The target is a bacterial HMA domain-containing protein.

Target sequence: MEKNILKFKTSINCGGCIAKVTPYLDSVKGITKWEVDTTDKNKVLSVISDEVVESDIVNAVQQAGFKIEKIN

Starting antibody Fv, numbered sequentially along each chain: VH: QVQLVQSGAEVRKPGASVKVSCKASGDGFAKYYMSWVRQAPGQGLEWMGGIVAMYDLANYAQAFQGRVTITANESTSTAYMELSSLRSEDTAIYYCARSELRGSEFDYWGAGTLVTVSS VL: DIQMTQSPSTLSASIGDRVTITCRASEGISDKLAWYQQKPGKAPKLLIYKASTLQSGAPSRFSGSGSGTDFTLTISSLQPDDFATYYCQQKIVLRVTFGGGTKLEIK

Backbone model:
């Protein structure tokens, strides 16, 4: 199983925001695990995946109504 | 072996509202994405929105935002679509269609519900 | 939302012809494209999903190809039962768009 670790700066800033984005991220095939550090300045979304899913993650977060951009 | 059974034809006057139902057979209703797709006479398919019942999460096409409300009842495995402020251009067949949450295709469709809006 | 442009809008062809219908997305959609057949008075029927996977029960003369923005549906040898309207459709995450349709007329 090949795994990729992806990190994104987001505007997901609270527990309610996490609840809102959850169904959208759950609709992305290939995500193994994700979490958001809302205490971080950049509200970093970390994703572990076994498929190439970057654009799907961006779309999911945007459809949920939050800002997102990839970081190294 | 999934069947989507829709409510019967409706006639309405302009300015009224209509609510159409779609009852799904089989397991797992709460996990599926239930969508509503309409087709006016002689026209193409137009996605109106969809709902994931377990999250109580509805998404609406931009053209219908503010006029359509999509809901679901998990205990009856039924999705609903309500369209308000009806106009004659809303005369159409309204289909419900199912996709897996992670899927991109609608694998099951209802037979459609004719809604006629006339003065 | 992602626009799906389908062409041609109408196509006339003879039994036995090879028929190609195209669908173009306004943004990349990877392989997240489905094709449907619809006959008058009936609900659409899934033919192809994930751009190129034939739905169980669909005739093998139907095939799909493409990825990204440009997709095709091909009927290798047109049969009388293939008179219908064909739609492409995308679903990225939870938002959906259909193409405008292609009416396939036999003869």

All structures and effects described here are computed predictions, and none has been checked by experiment.

## Trial 1

Heavy-chain L57A with light-chain K32R and I92L is predicted to weaken binding relative to the start. Heavy-chain L57 rests against target P23 and Y24, whereas alanine only grazes P23. In the light chain, arginine keeps the charge at 32 but loses the salt bridge to target D56, and L92 still meets target N59 but loses the backbone hydrogen bond to Q63. New contacts from light-chain L94 and R95 apparently do not compensate.

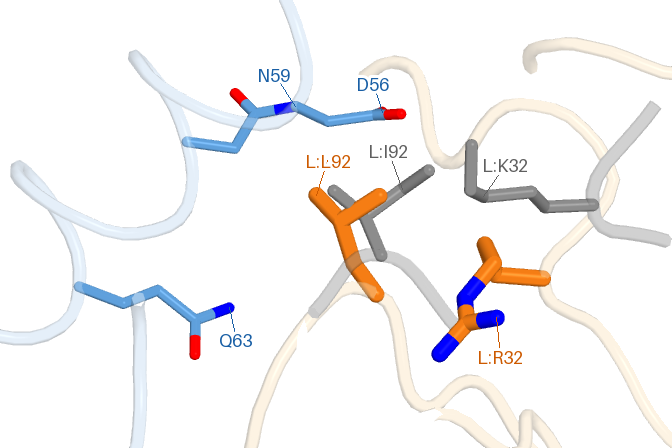
Light-chain I92L and K32R, with old side chains in gray, new ones in orange, and target D56, N59 and Q63 in blue. Only one of the repeated predictions is pictured each time, with dashes for its possible hydrogen bonds; some don't hold up in repeat predictions, and the text doesn't count them.

## Trial 2

Heavy-chain Y55W with light-chain L94N gives a much poorer predicted binder. The tyrosine lies against target P23 and hydrogen-bonds to D26, while the leucine covers target Y24 and S27. The variant cannot be placed reliably, so I can only infer that losing the hydroxyl, adding bulk or making a nonpolar contact polar does the damage.

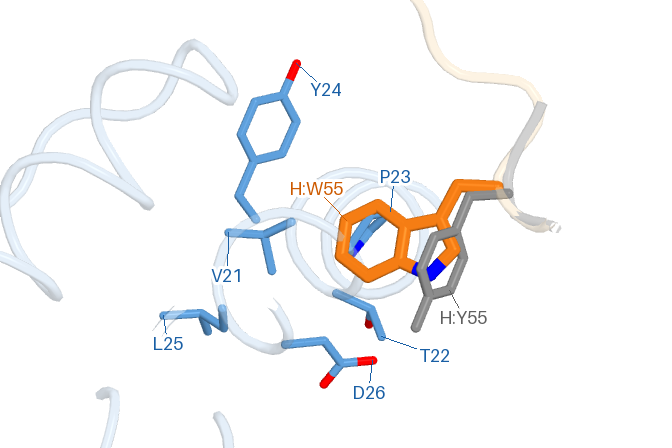
Heavy-chain Y55W, overlaid on the earlier design's pose, with target P23, Y24 and D26.

## Trial 3

Pairing heavy-chain Y55F with light-chain V93I is predicted to weaken binding sharply, and no trustworthy complex emerges. Phenylalanine lacks the hydroxyl that bonds to target D26. The valine, in CDR-L3, sits among target Y24, N59, A60 and Q63, where even one more carbon may crowd the helices. Either replacement could be responsible.

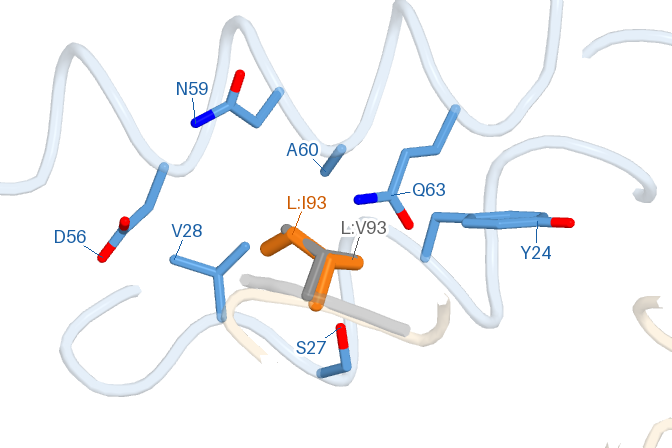
Light-chain V93I among target Y24, N59, A60 and Q63.

## Trial 4

Heavy-chain S99T with light-chain I29N is predicted to strengthen binding, and this design becomes the running best. Neither position, in CDR-H3 and CDR-L1 respectively, touches the target consistently before or after. The contacts do not explain the gain, though an effect on loop shape is possible.

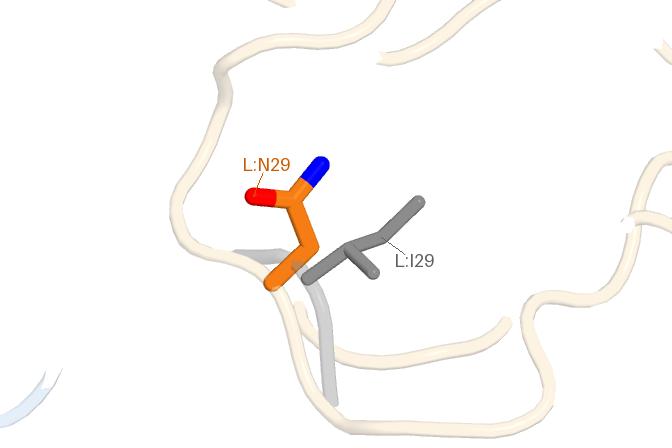
Light-chain I29N, with no target residue near enough to draw.

## Trial 5

Reverting heavy-chain 99 through T99S while adding light-chain R95T makes a poorer predicted binder than the running best. The arginine leans on target Q63, and threonine hydrogen-bonds to it instead. A new hydrogen bond thus guarantees no gain, although the cost could come from the reversion as easily as from the lost packing.

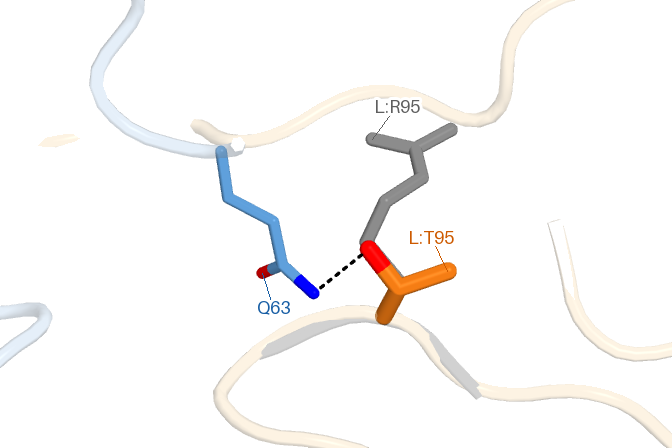
Light-chain R95T beside target Q63.

## Trial 6

Heavy-chain V52I and G103A with light-chain S30A give a better predicted binder, and all three enter the running best. The longer isoleucine in CDR-H2 just reaches target P23 and S27, where valine has no stable contact. Neither alanine engages the target. Filling space at the rim or steadying the loops might help, but the contributions cannot be separated.

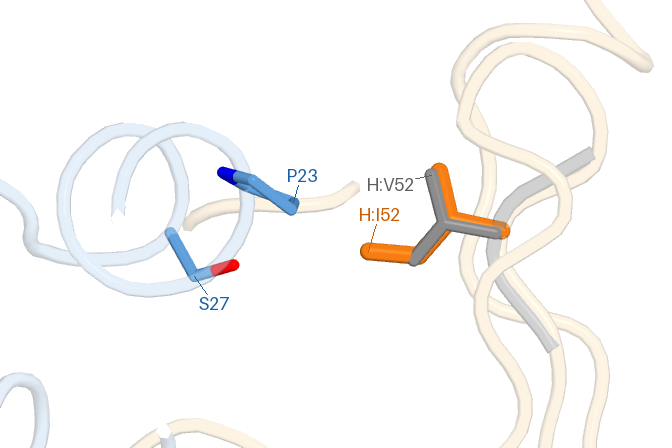
Heavy-chain V52I near target P23 and S27.

## Trial 7

Heavy-chain I52L with light-chain V93L is predicted to weaken binding greatly, leaving no dependable binding geometry. The isoleucine only brushes the target, whereas the valine nestles between target Y24 and the helix bearing A60. I suspect the valine's site, since both designs that enlarge this residue lose their pose.

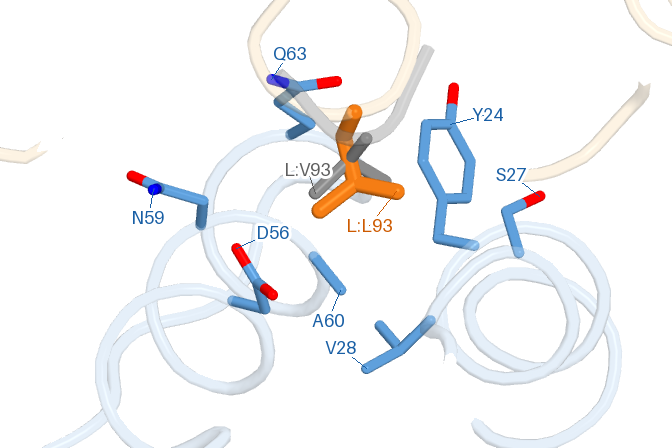
Light-chain V93L with target Y24, N59, A60 and Q63.

## Trial 8

The design with heavy-chain L57Y and L101P plus light-chain L94F is a far poorer predicted binder. All three leucines lie along the target helix running from P23 to S27. Rings may be too bulky there, and proline may distort CDR-H3, but the variant's placement is too uncertain to tell.

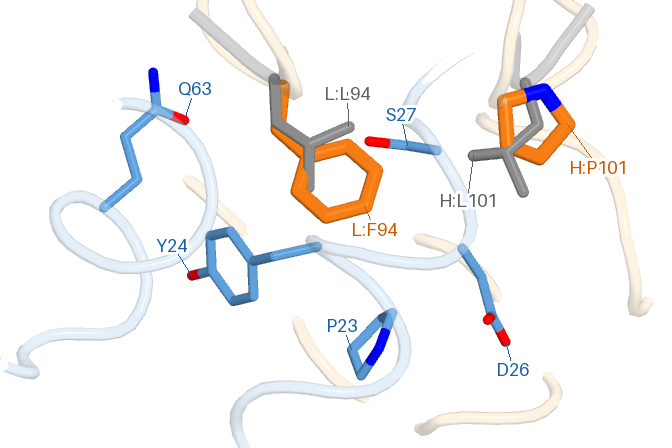
Light-chain L94F and heavy-chain L101P with target Y24, D26 and S27.

## Trial 9

Heavy-chain L57V, N59I and L101H leave predicted binding about the same, so the running best stands. V57 keeps target P23 but loses Y24, and H101 keeps target D26 but loses S27. Heavy-chain I59 trades a hydrogen bond to target Y24 for packing against it, while heavy-chain Y55 gains packing on target D26. These gains may offset the losses.

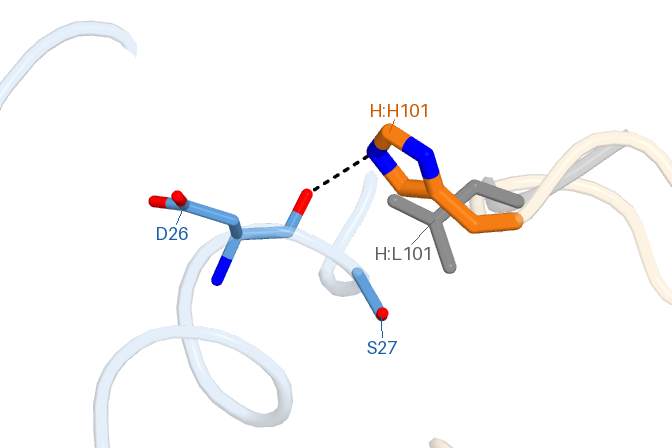
Heavy-chain L101H beside target D26 and S27.

## Trial 10

Heavy-chain N59T with light-chain V93G is predicted to weaken binding severely. Threonine loses the hydrogen bond to target Y24, and glycine gives up the valine's packing against target Y24, N59 and A60, hardly reaching even Q63. Heavy-chain R102 gains a bond to the backbone of target I31, but that seems a poor return for vacating the valine's site.

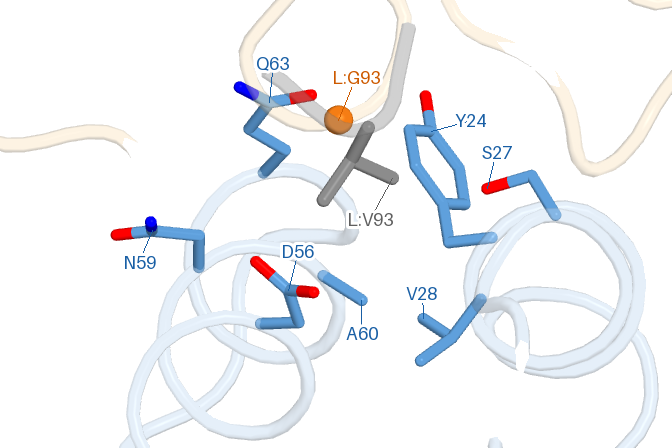
Light-chain V93G with target Y24, N59, A60 and Q63.

## Trial 11

Combining heavy-chain L101V with light-chain L94I and R95N yields a much poorer predicted binder. The shorter valine scarcely reaches target D26 and S27. Isoleucine keeps target Y24 and the backbone bond to Q63 but loses S27, and asparagine only skims Q63. Heavy-chain N59 also loses its bond to target Y24, suggesting a general loosening.

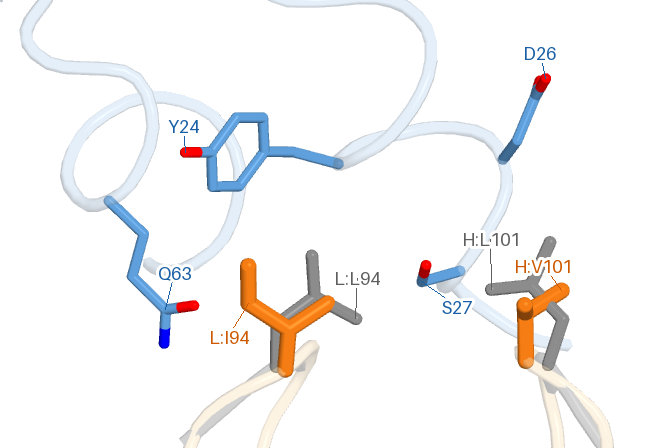
Light-chain L94I and heavy-chain L101V with target Y24, D26, S27 and Q63.

## Trial 12

Heavy-chain L101V with light-chain K32W and L94Y is predicted to weaken binding substantially. Valine holds target S27 but loses D26, and tryptophan exchanges the salt bridge with target D56 for contact with K29. Tyrosine keeps the leucine's contacts and adds packing and a hydrogen bond to the backbone of target P23. Either the losses outweigh these additions, or the ring fits less well than its contacts suggest.

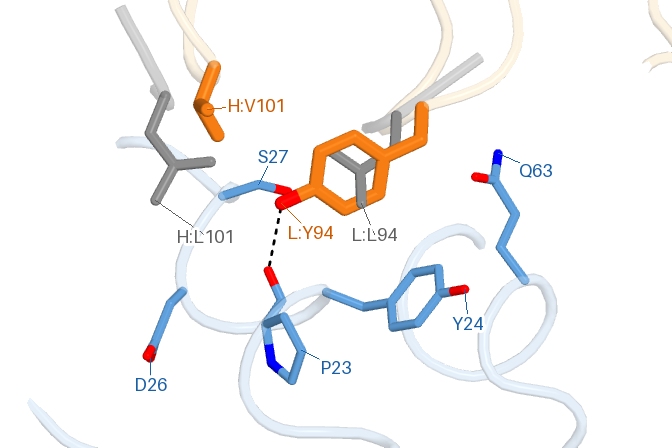
Light-chain L94Y and heavy-chain L101V with target P23, Y24, D26 and S27.

## Trial 13

Heavy-chain Y55R with light-chain I92V and L94Q makes a far poorer predicted binder, with no reliable placement on the target. Arginine could in principle pair with target D26, but it lacks the ring that covers P23. The light-chain replacements also reduce the nonpolar surface facing target N59 and Y24, so lost packing is a plausible common cause.

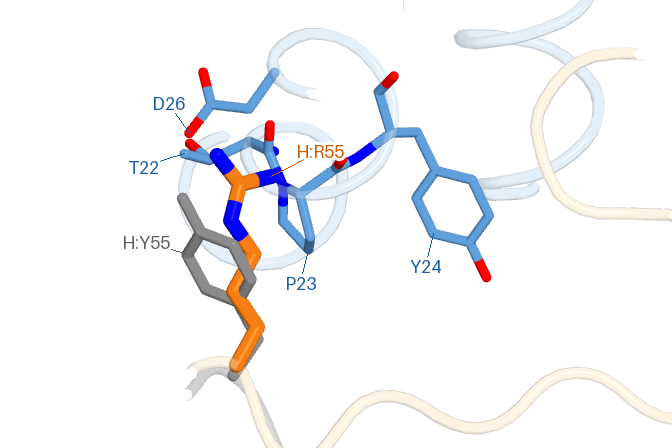
Heavy-chain Y55R, overlaid on the earlier design's pose, with target T22, P23, Y24 and D26.

## Trial 14

Heavy-chain I52H and N59D with light-chain I92S are predicted to weaken binding markedly. Histidine only grazes target S27, and aspartate loses the hydrogen bond to target Y24. Serine adds hydrogen bonds to target N59 and Q63 but surrenders the isoleucine's packing. Polar groups must shed water to enter an interface, and the new bonds may not repay that cost.

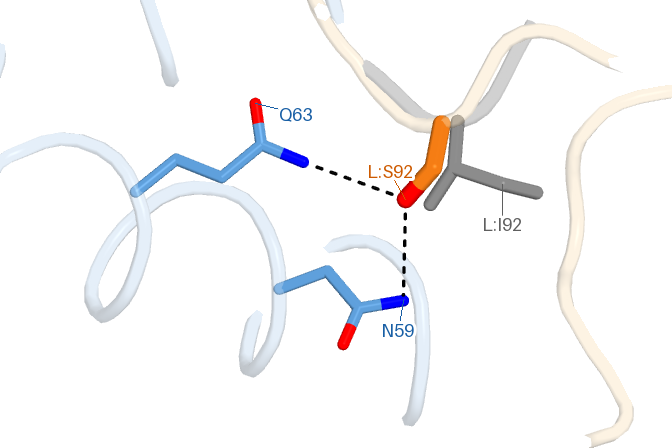
Light-chain I92S beside target N59 and Q63.

## Trial 15

With heavy-chain N59V and R102N and light-chain R95H, the design is a poorer predicted binder. Heavy-chain R102 stretches along target S27, V28 and K29 and bonds to the backbone of D26; the shorter asparagine loses both that bond and V28. Valine cannot hydrogen-bond to target Y24. Histidine preserves the contact with target Q63, so the visible losses lie in the heavy chain.

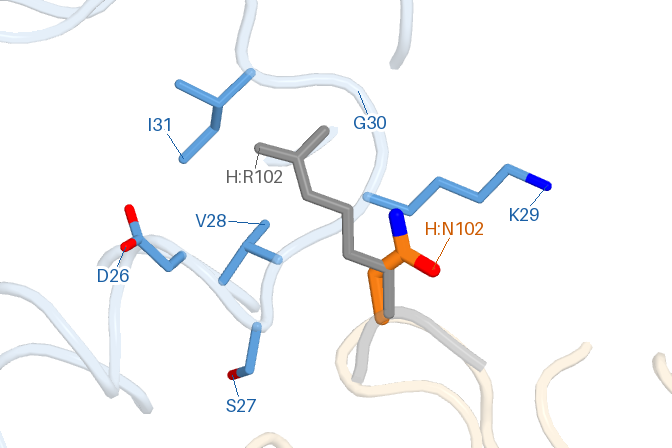
Heavy-chain R102N along target D26, S27, V28 and K29.

## Trial 16

Heavy-chain Y55S, L101F and R102L are predicted to weaken binding drastically. The original residues all converge on target D26, with the tyrosine and arginine both donating hydrogen bonds. Serine is probably too short to take over, and a leucine side chain has no donor. No credible complex is available to check this reading.

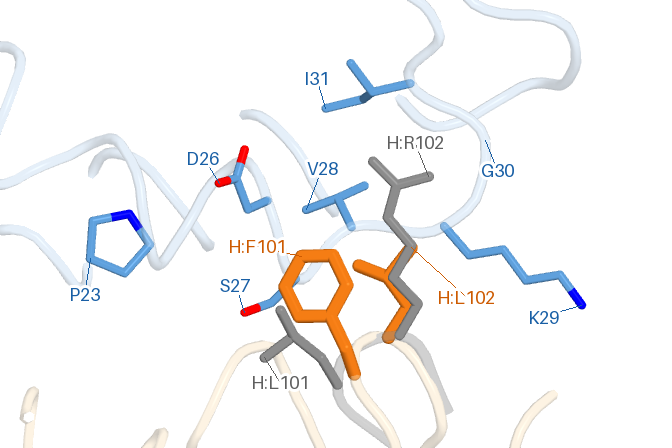
Heavy-chain R102L and L101F, overlaid on the earlier design's pose, with target D26, S27, V28 and K29.

## Trial 17

Heavy-chain L57F and T99S with light-chain A30S make little difference to predicted binding and are not kept. Phenylalanine covers target P23 and Y24 as leucine does, and neither restored serine holds a target contact. Heavy-chain N59 loses its bond to target Y24, perhaps balanced by new contacts from heavy-chain Y55 and R102 and light-chain L94.

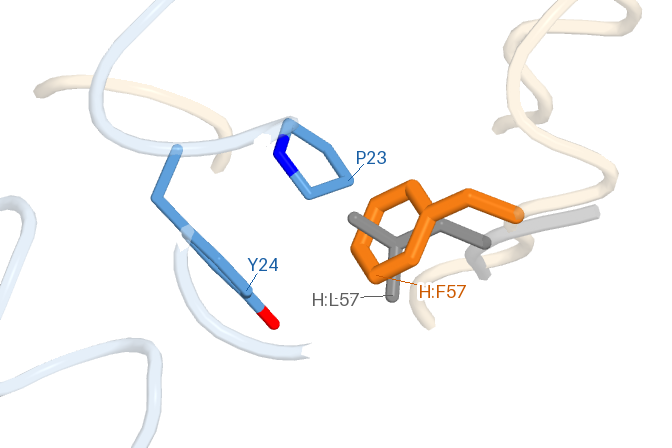
Heavy-chain L57F against target P23 and Y24.

## Trial 18

Heavy-chain Y33F with light-chain R95I is predicted to strengthen binding, and both join the running best. Isoleucine lies against target Q63 as arginine does, but with a less flexible, uncharged side chain. Heavy-chain 33, in CDR-H1, has no lasting target contact either way, while heavy-chain Y55 and N59 gain packing on target D26 and Y24 respectively. The fit may be closer, though neither replacement can be credited alone.

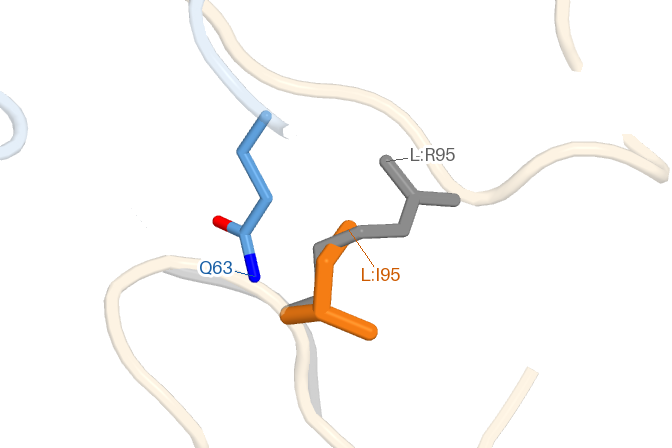
Light-chain R95I beside target Q63.

## The final design and what the target wants

The design from trial 18 is the best overall: VH: QVQLVQSGAEVRKPGASVKVSCKASGDGFAKYFMSWVRQAPGQGLEWMGGIIAMYDLANYAQAFQGRVTITANESTSTAYMELSSLRSEDTAIYYCARTELRASEFDYWGAGTLVTVSS VL: DIQMTQSPSTLSASIGDRVTITCRASEGNADKLAWYQQKPGKAPKLLIYKASTLQSGAPSRFSGSGSGTDFTLTISSLQPDDFATYYCQQKIVLIVTFGGGTKLEIK

It carries heavy-chain Y33F, V52I, S99T and G103A with light-chain I29N, S30A and R95I. It is a far better predicted binder than the start, and its interface is modelled with confidence.

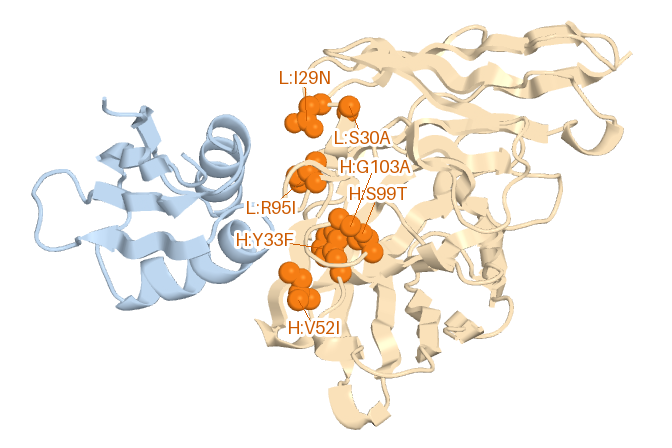
The whole final complex, with the target in pale blue, the binder in pale orange and side chains that differ from the start as orange spheres.

The predictions favor preserving the core and refining its surroundings, since only one retained replacement alters an original contact. In the light chain, that core is an aliphatic CDR-L3: I92 against target N59, V93 between target Y24 and A60, and L94 over target Y24 and S27, with backbone hydrogen bonds to target Q63. Light-chain K32 supplies the salt bridge to target D56, and isoleucine is suitable at light-chain 95.

In the heavy chain, the predictions favor the ring and hydroxyl of Y55 at target P23 and D26, and the long donor side chain of R102 at the backbone of target D26. There is more latitude nearby: in particular combinations, heavy-chain 57 accepts valine or phenylalanine, 59 isoleucine and 101 histidine, although L57, N59 and L101 remain in the best design.

Because replacements always come in groups, what to avoid is an inference. The predictions argue against resizing light-chain V93, exchanging light-chain L94 or heavy-chain Y55 even for close relatives, losing the salt bridge, and giving up nonpolar packing in CDR-L3 for extra hydrogen bonds.